User: What surface does this minibinder cover on its target, an IrrE N-terminal-like domain-containing protein from Actinomycetes?

Target: MPLVKDIAREAAETVLREHWDGKYPVDPVRIANSLGMKVYLANLAENESGLIVKLPGQSAEIHINRTEPDARQSFTCAHELGHWIERGQQQDNEYSFVDRRDSRAMDAHEWYAEHFAANLLMPARDFIEVYDEGYTDSTLAKYFGVSPAAARSRMRNLGLG

Starting binder: MTKKKLKKLKKALKQIKEAFEDFKKAGASADDILEIKDEDGIKEMTLEEFKKRVDDAFEKKIKEIEEEL

Structure prediction before any mutation:
């Protein structure tokens, strides 16, 4: 059985091959738009960083809490995109939903979305190459458009430092 | 069956409206702005305009399904 993290990584790599313009930092909003989704910034409830809304006959929508810092918004967008990718293609436009997740719940779906976002924003090969050039957690964070905490987490996950 | 699809749609509509009512209880107002990020820059709509879009989309789809019955 393939690991959830490997499935998420392969999905992120496929999305990058098909929808990324090749420029760093990776812009997950532009990728979502290329996939036919819309991204909205809104004042969401306090414990909600983002959510997905699917209206009948319309493109899926990612809503991001505008009160969060830019790097956090970017990661949230990639995270919600991961949830959408995991759901797979819906068969028709008749399906409608809202996906609100408790931020304290950690399950396989959240694990998938976390790994998808990390691999989308910080692709392993390029992250390692930039790290090997002597970038610190703060300059890695700036290069990839993520928080320093996210960059440090990526370093640990890739066995760097 | 078509009646199951109608029930699912009405449930989804209720859940979406509940999410937006929760935003109002947390301090969001009817004139809060949703920003759309796309290649043409920032486009905006109010929360009330968004709610109308939700109602119109569901109303249209419900009518389509009812005409197939």
């Amino acid at each position: 059985m393939p690991l959830v993290k490997d499935i998420a990584r392969e999905a992120a790599e496929t999305v990058l091959r098909e929808h990324w313009d090749g420029k760093y930092p990776v812009d997950p909003v532009r990728i979502a738009n290329s996939l036919g989704m819309k991204v909205y910034l809104a004042n969401l409830a306090e414990n909600e960083s983002g959510l997905i809304v699917k209206l009948p006959g319309q493109s899926a929508e990612i809503h991001i809490n505008r009160t969060e810092p830019d790097a956090r918004q970017s990661f949230t967008c990639a995270h919600e995109l991961g949830h959408w990718i995991e759901r797979g293609q819906q068969q028709d436009n008749e399906y409608s939903f809202v996906d609100r997740r408790d931020s304290r719940a950690m399950d396989a779906h959240e694990w998938y979305a976390e790994h998808f976002a990390a691999n989308l924003l910080m692709p392993a090969r390029d992250f390692i190459e930039v790290y090997d050039e002597g970038y610190t957690d703060s300059t890695l964070a700036k290069y990839f458009g993520v928080s320093p905490a996210a960059a440090r987490s990526r370093m640990r996950n890739l066995g760097l430092g | 069956m078509t009646k199951k699809k109608l029930k699912k749609l009405k449930k989804a509509l209720k859940q979406i409206k509940e999410a937006f009512e929760d935003f109002k209880k947390a301090g969001a107002s009817a004139d809060d702005i949703l920003e759309i990020k796309d290649e043409d820059g920032i486009k905006e709509m109010t929360l009330e305009e968004f709610k109308k879009r939700v109602d119109d989309a569901f109303e249209k789809k419900i009518k389509e399904i009812e005409e197939e019955l």

Model: It covers a group of strands and their flanking loops. The binder's strand pairs with the target backbone at Val39 and Leu41. Its first helix lies across target Leu51, Val53 and Val98, and its second meets Tyr40, Leu55, Pro56 and His63. All structures and binding changes here are computed, not measured. Each step makes swaps in the template, the best binder so far.

User: What comes of leucine in place of Phe50, tyrosine in place of Arg53 and arginine in place of Phe58?

Model: Predicted affinity is lower. On the second helix, Phe50 rests against target His63, Phe58 meets target Pro56 and Ser96, and Arg53 bonds with target Tyr40, Gln58 and Glu61. The variant has no reliable pose, but losing two aromatic contacts and a salt bridge together is a plausible cause.

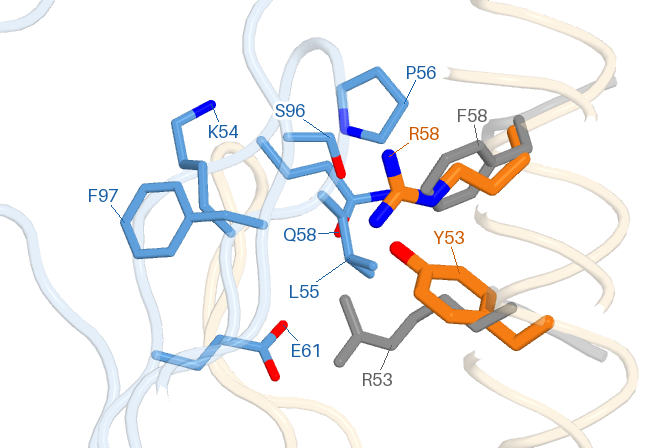
Tyrosine in place of Arg53 and arginine in place of Phe58, overlaid on the template's pose, with old side chains gray, new ones orange and target residues, including Pro56 and Glu61, blue. The close-ups each come from a single predicted structure, whose polar contacts are dashed; some don't hold up in repeat predictions, and the text doesn't count them.

User: And histidine in place of Phe20, methionine in place of Leu34 and histidine in place of Lys61?

Model: These are predicted to impair binding. Strand residue Leu34 touches target Tyr40, second-helix Lys61 pairs with target Glu94, and first-helix Phe20 has no steady target contact. Mostly neutral histidine would probably replace the salt bridge poorly, though the new contacts are uncertain.

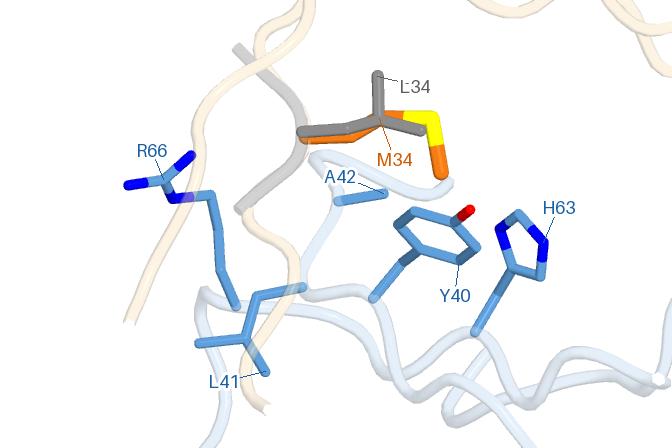
Methionine in place of Leu34, near target Tyr40 and Ala42.

User: What about valine in place of Gln15 and glutamate in place of Ile33?

Model: That is a poorer predicted binder, with no dependable placement. First-helix Gln15 lies against target Val98, while the strand backbone at Ile33 hydrogen-bonds to target Arg66. Glutamate could keep that bond, so the contacts leave the decline unexplained.

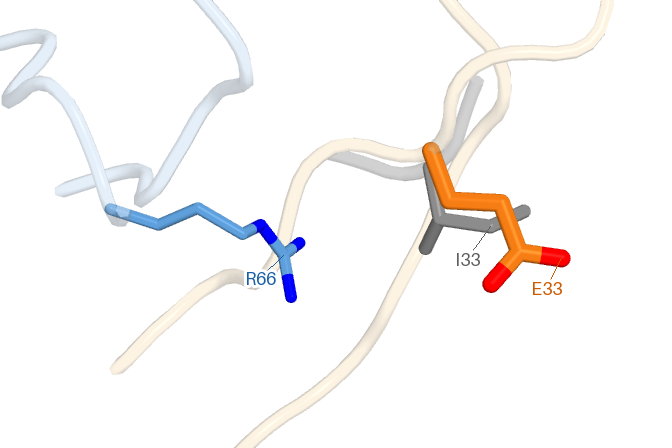
Glutamate in place of Ile33, beside target Arg66.

User: Serine in place of Ala28, aspartate in place of Leu34 and alanine in place of Glu35?

Model: The modelled interface deteriorates. Loop residue Ala28 has no steady target partner, but the strand gives up leucine against target Tyr40 and the charge that pairs with target Arg66. Aspartate also tends to suit strands poorly. Without a trustworthy pose, these remain possible causes.

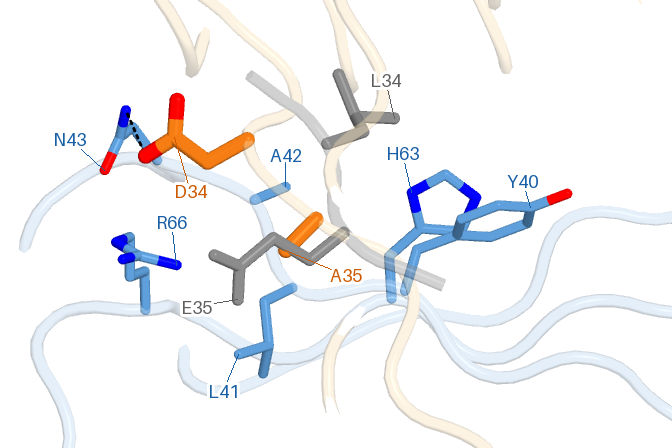
Aspartate in place of Leu34 and alanine in place of Glu35, near target Tyr40 and Arg66.

User: How does tyrosine in place of both Phe23 and Phe58 fare?

Model: Predicted affinity is about the same, so the template stays. The rings, one on each helix, still touch target Leu44 and Pro56, and add hydrogen bonds to target His63 and Ser96. Losses elsewhere, including binder Lys5's salt bridge to target Glu94, may offset these gains.

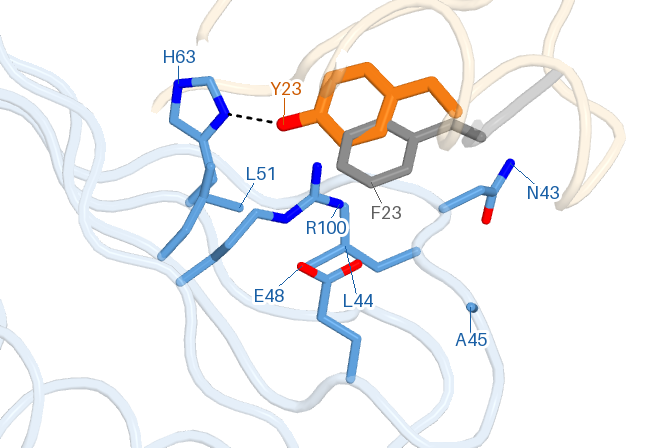
Tyrosine in place of Phe23, near target Leu44 and His63.

User: Asparagine in place of Arg53, with tryptophan in place of Phe58?

Model: The pair is predicted to impair binding, and its placement is unresolved. Short, neutral asparagine cannot reproduce arginine's salt bridge to target Glu61, and tryptophan may crowd target Pro56. Either could be responsible.

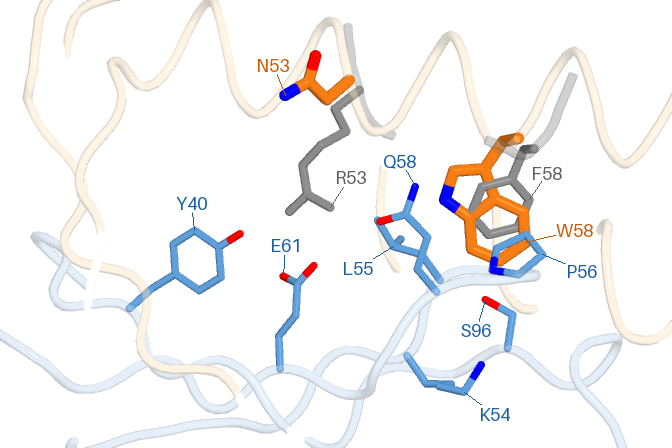
Tryptophan in place of Phe58 and asparagine in place of Arg53, overlaid on the template's pose near target Pro56 and Glu61.

User: What of leucine in place of Lys37 and tyrosine in place of Phe58?

Model: Predicted affinity falls, and no clear pose emerges. Lys37 ends the strand, touching target Val29 and Leu41 and pairing with the backbone of target Val39. Since Tyr58 is tolerated alongside Tyr23, suspicion leans toward the leucine, though neither swap is tested alone.

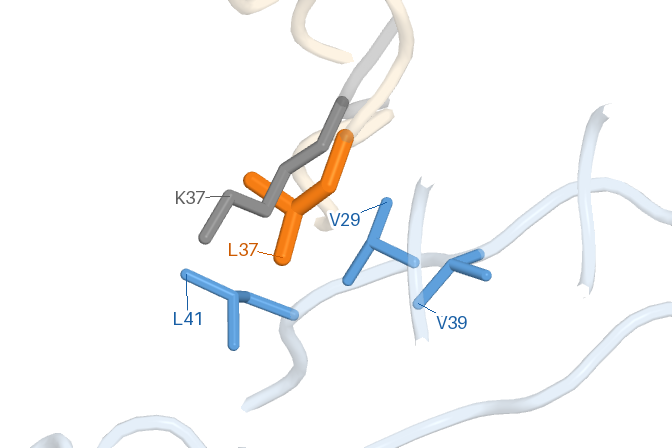
Leucine in place of Lys37, near target Val29, Val39 and Leu41.

User: Glutamate in place of Lys24 and tyrosine in place of Phe50?

Model: Predicted affinity is far higher, and this becomes the template. Tyr50 keeps the ring against target His63 and adds hydrogen bonds to both it and target Glu61. A hydroxyl can donate and accept, which suits this polar pair. First-helix position 24 has no steady target contact before or after, so tyrosine is the likelier cause, although the swaps are not separated.

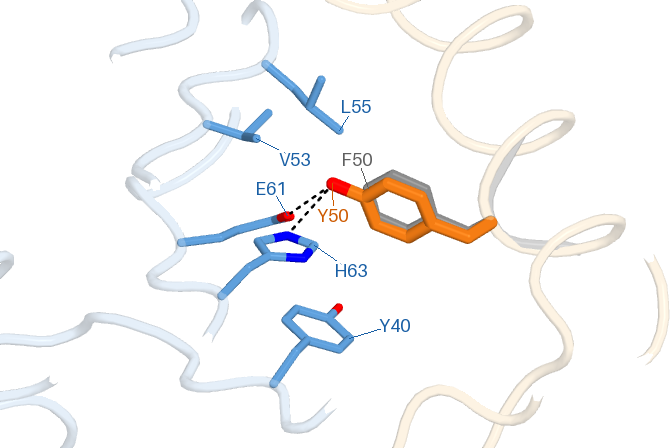
Tyrosine in place of Phe50, beside target Glu61 and His63.

User: How about phenylalanine in place of Leu9 and asparagine in place of Ala12?

Model: This is a poorer predicted binder than the new template. On the first helix, Phe9 keeps target Pro56 and reaches Glu94, while Asn12 hydrogen-bonds to target Ser96, which alanine simply touches. The added contacts don't explain the result, though burying a polar amide may cost more than its bonds repay.

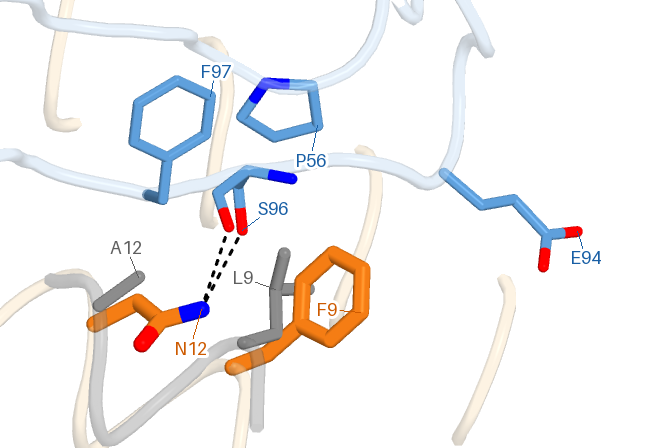
Phenylalanine in place of Leu9 and asparagine in place of Ala12, near target Pro56 and Ser96.

User: Isoleucine in place of Ala12, tyrosine in place of Gln15 and glutamine in place of Phe58?

Model: The modelled interface deteriorates sharply, leaving no credible pose. Larger side chains may crowd the first helix against target Ser96 and Val98, while the second helix loses its ring beside target Pro56.

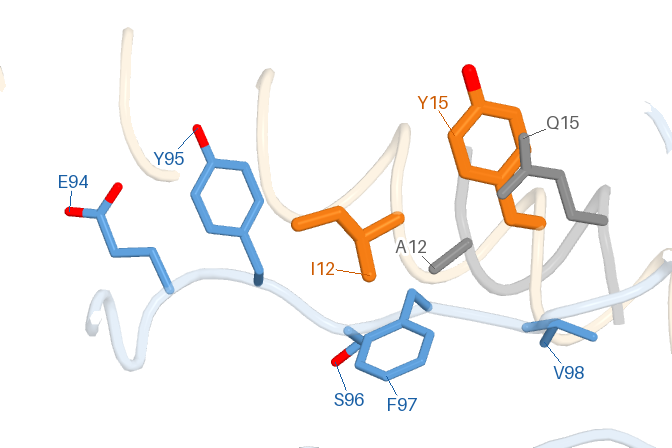
Isoleucine in place of Ala12 and tyrosine in place of Gln15, near target Ser96 and Val98.

User: And tryptophan in place of Leu9 with aspartate in place of Tyr50?

Model: Predicted affinity is far lower. Trp9 retains target Pro56 and adds Glu94. Asp50 touches target Tyr40 and still bonds to target His63, but the ring packing and the bond to target Glu61 disappear. A negative charge near that glutamate is probably unfavorable too.

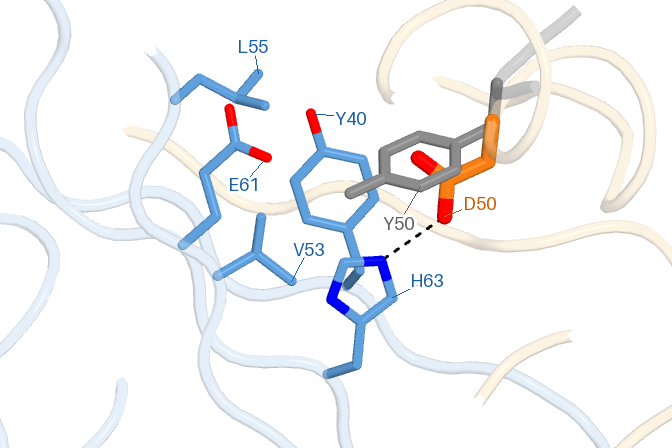
Aspartate in place of Tyr50, near target Tyr40, Glu61 and His63.

User: Alanine in place of Lys37 and leucine in place of Val54?

Model: Predicted binding is essentially unchanged, and neither swap is kept. Ala37 loses packing against target Val39 and Leu41 but preserves the backbone pairing, suggesting that lysine's side chain is dispensable. On the second helix, Leu54 only grazes target Leu55, against which valine sits more firmly.

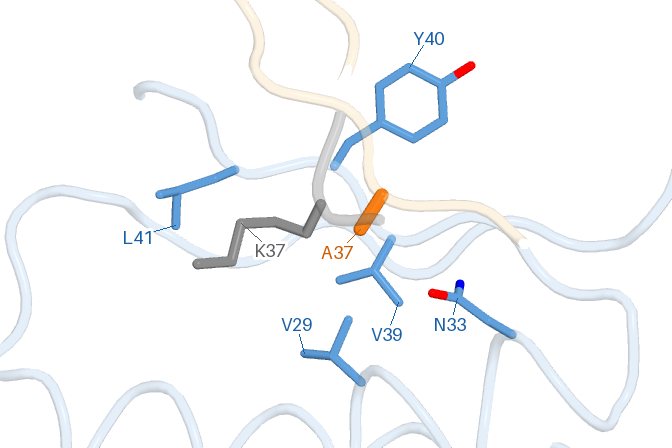
Alanine in place of Lys37, near target Asn33 and Val39.

User: What happens with leucine in place of Ala19 and glycine in place of Leu34?

Model: They are predicted to impair binding. First-helix position 19 trades target Arg100 for Leu51. Gly34 makes a backbone bond to target Leu41 but has no side chain to cover target Tyr40 and Ala42, and its flexibility may loosen the strand.

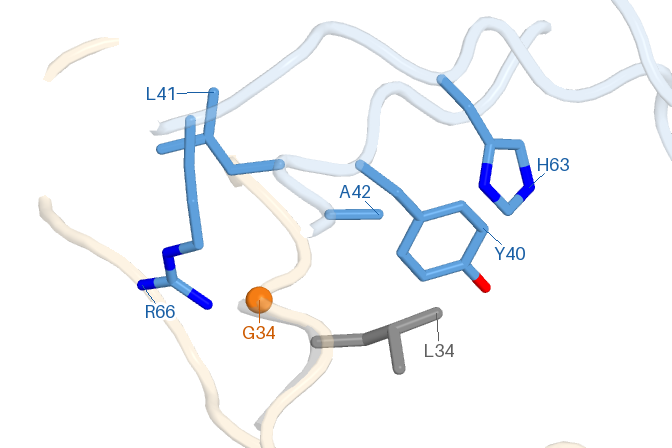
Glycine in place of Leu34, near target Tyr40, Leu41 and Ala42.

User: And leucine in place of Ala19 with histidine in place of Lys37?

Model: The modelled interface improves, and both swaps enter the template. Leu19 reaches target Leu51 while keeping Arg100. His37 preserves the strand pairing, and adds packing against target Val29 and a backbone bond to target Asn33. Since both steps share Leu19, the previous decline more likely reflects the glycine.

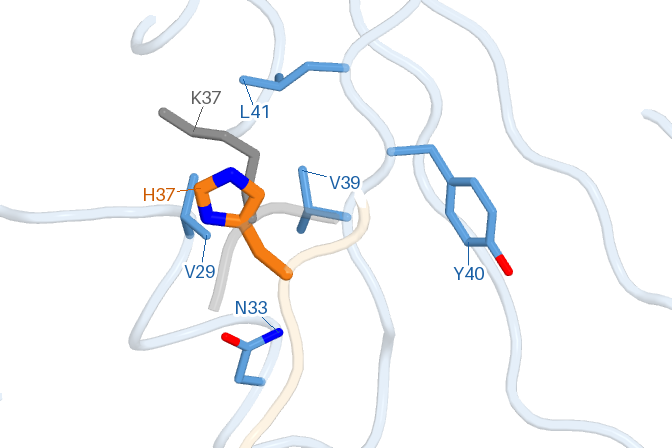
Histidine in place of Lys37, near target Val29, Asn33 and Val39.

User: Tyrosine in place of Ala12 and glycine in place of Glu35?

Model: That is a far poorer predicted binder. Gly35 keeps its backbone bond to target Leu41 but loses the packing there and the salt bridge to target Arg66. Tyr12 touches target Ser96 as alanine does, gaining no partner for its bulk. Both swaps may contribute.

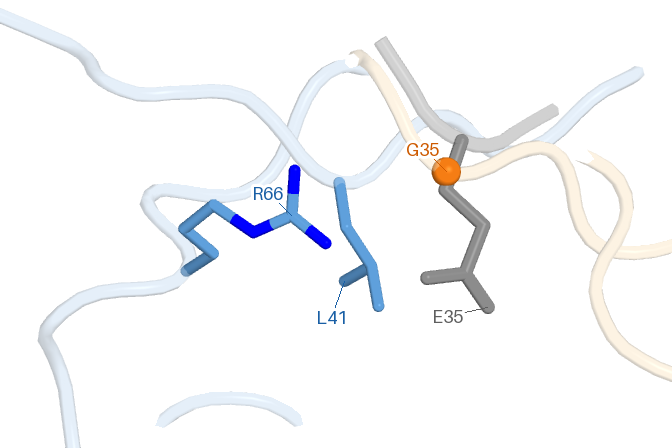
Glycine in place of Glu35, beside target Leu41 and Arg66.

User: What about arginine in place of Leu13, methionine in place of Ile16 and alanine in place of Leu19?

Model: These first-helix swaps are predicted to improve binding and are carried forward. Met16 spans target Val53 and Val98, where the template's isoleucine meets only Val98, so a longer, flexible chain seems to suit this hydrophobic patch. Ala19 gives up target Leu51 but keeps Arg100, and position 13 still has no steady target contact. No swap can take sole credit.

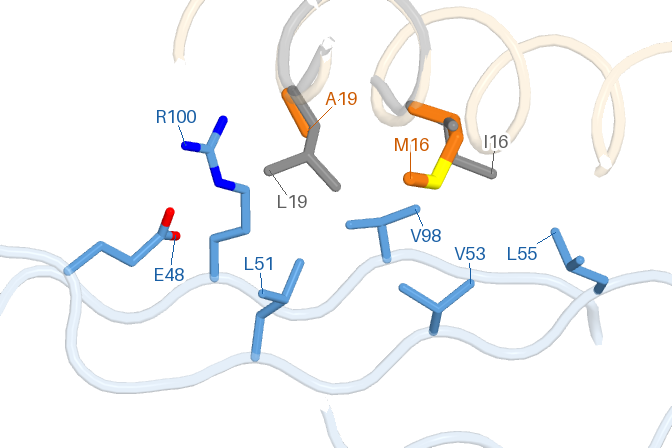
Methionine in place of Ile16 and alanine in place of Leu19, near target Val53, Val98 and Arg100.

User: Methionine in place of Ala26, aspartate in place of Leu34 and leucine in place of Ile36?

Model: Predicted affinity is much lower, and the variant cannot be placed reliably. First-helix Ala26 sits against target Ala45 and Glu46, where methionine may not fit. Leu34 and Ile36 both meet target Tyr40, so the other swaps may disturb the strand's packing.

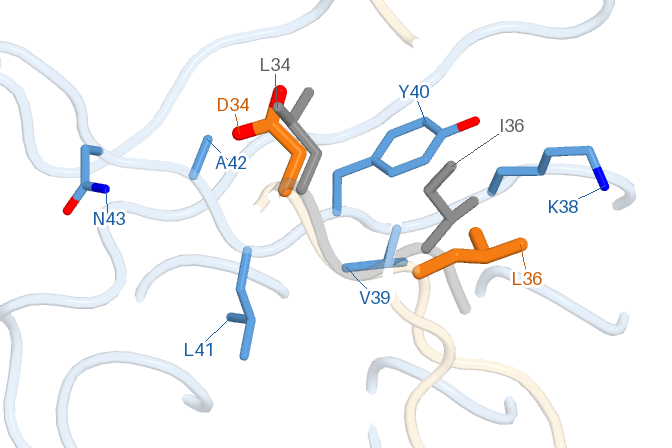
Aspartate in place of Leu34 and leucine in place of Ile36, near target Lys38, Tyr40 and Ala42.

User: Which design comes out best, and what does this target want?

Model: The best is the current template: MTKKKLKKLKKARKQMKEAFEDFEKAGASADDILEIHDEDGIKEMTLEEYKKRVDDAFEKKIKEIEEEL

It carries Arg13, Met16, Glu24, His37 and Tyr50, and is a far better predicted binder than the start, with a confidently modelled interface.

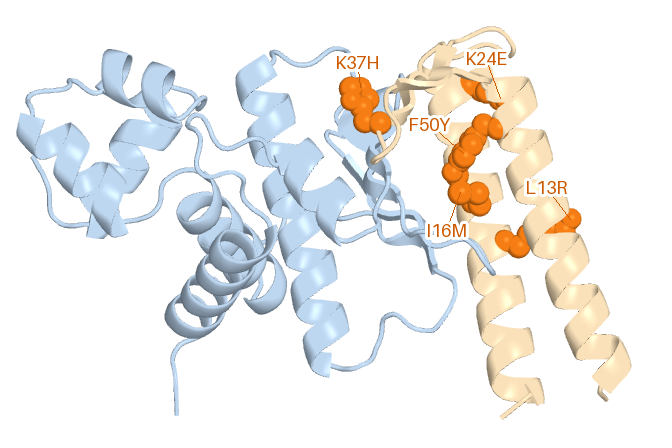
The whole final complex, with the target pale blue, the binder pale orange and side chains that differ from the start as orange spheres.

The predictions favor a binder strand paired with target Val39 and Leu41, with hydrophobic side chains at 34 and 36 against target Tyr40. They favor glutamate at 35, although its salt bridge is absent from the final model. Position 37 accommodates histidine, lysine or alanine.

On the second helix, they favor tyrosine at 50 for target Glu61 and His63, arginine at 53 for target Tyr40 and Glu61, and phenylalanine or possibly tyrosine at 58 against target Pro56. On the first, they favor small alanine at 12, flexible, hydrophobic methionine at 16, and an aromatic ring at 23 near target Leu44.

They disfavor glycine or aspartate in the middle of the strand, larger residues at 12, aspartate at 50 and loss of the arginine at 53. Because every step combines swaps, each preference remains an inference.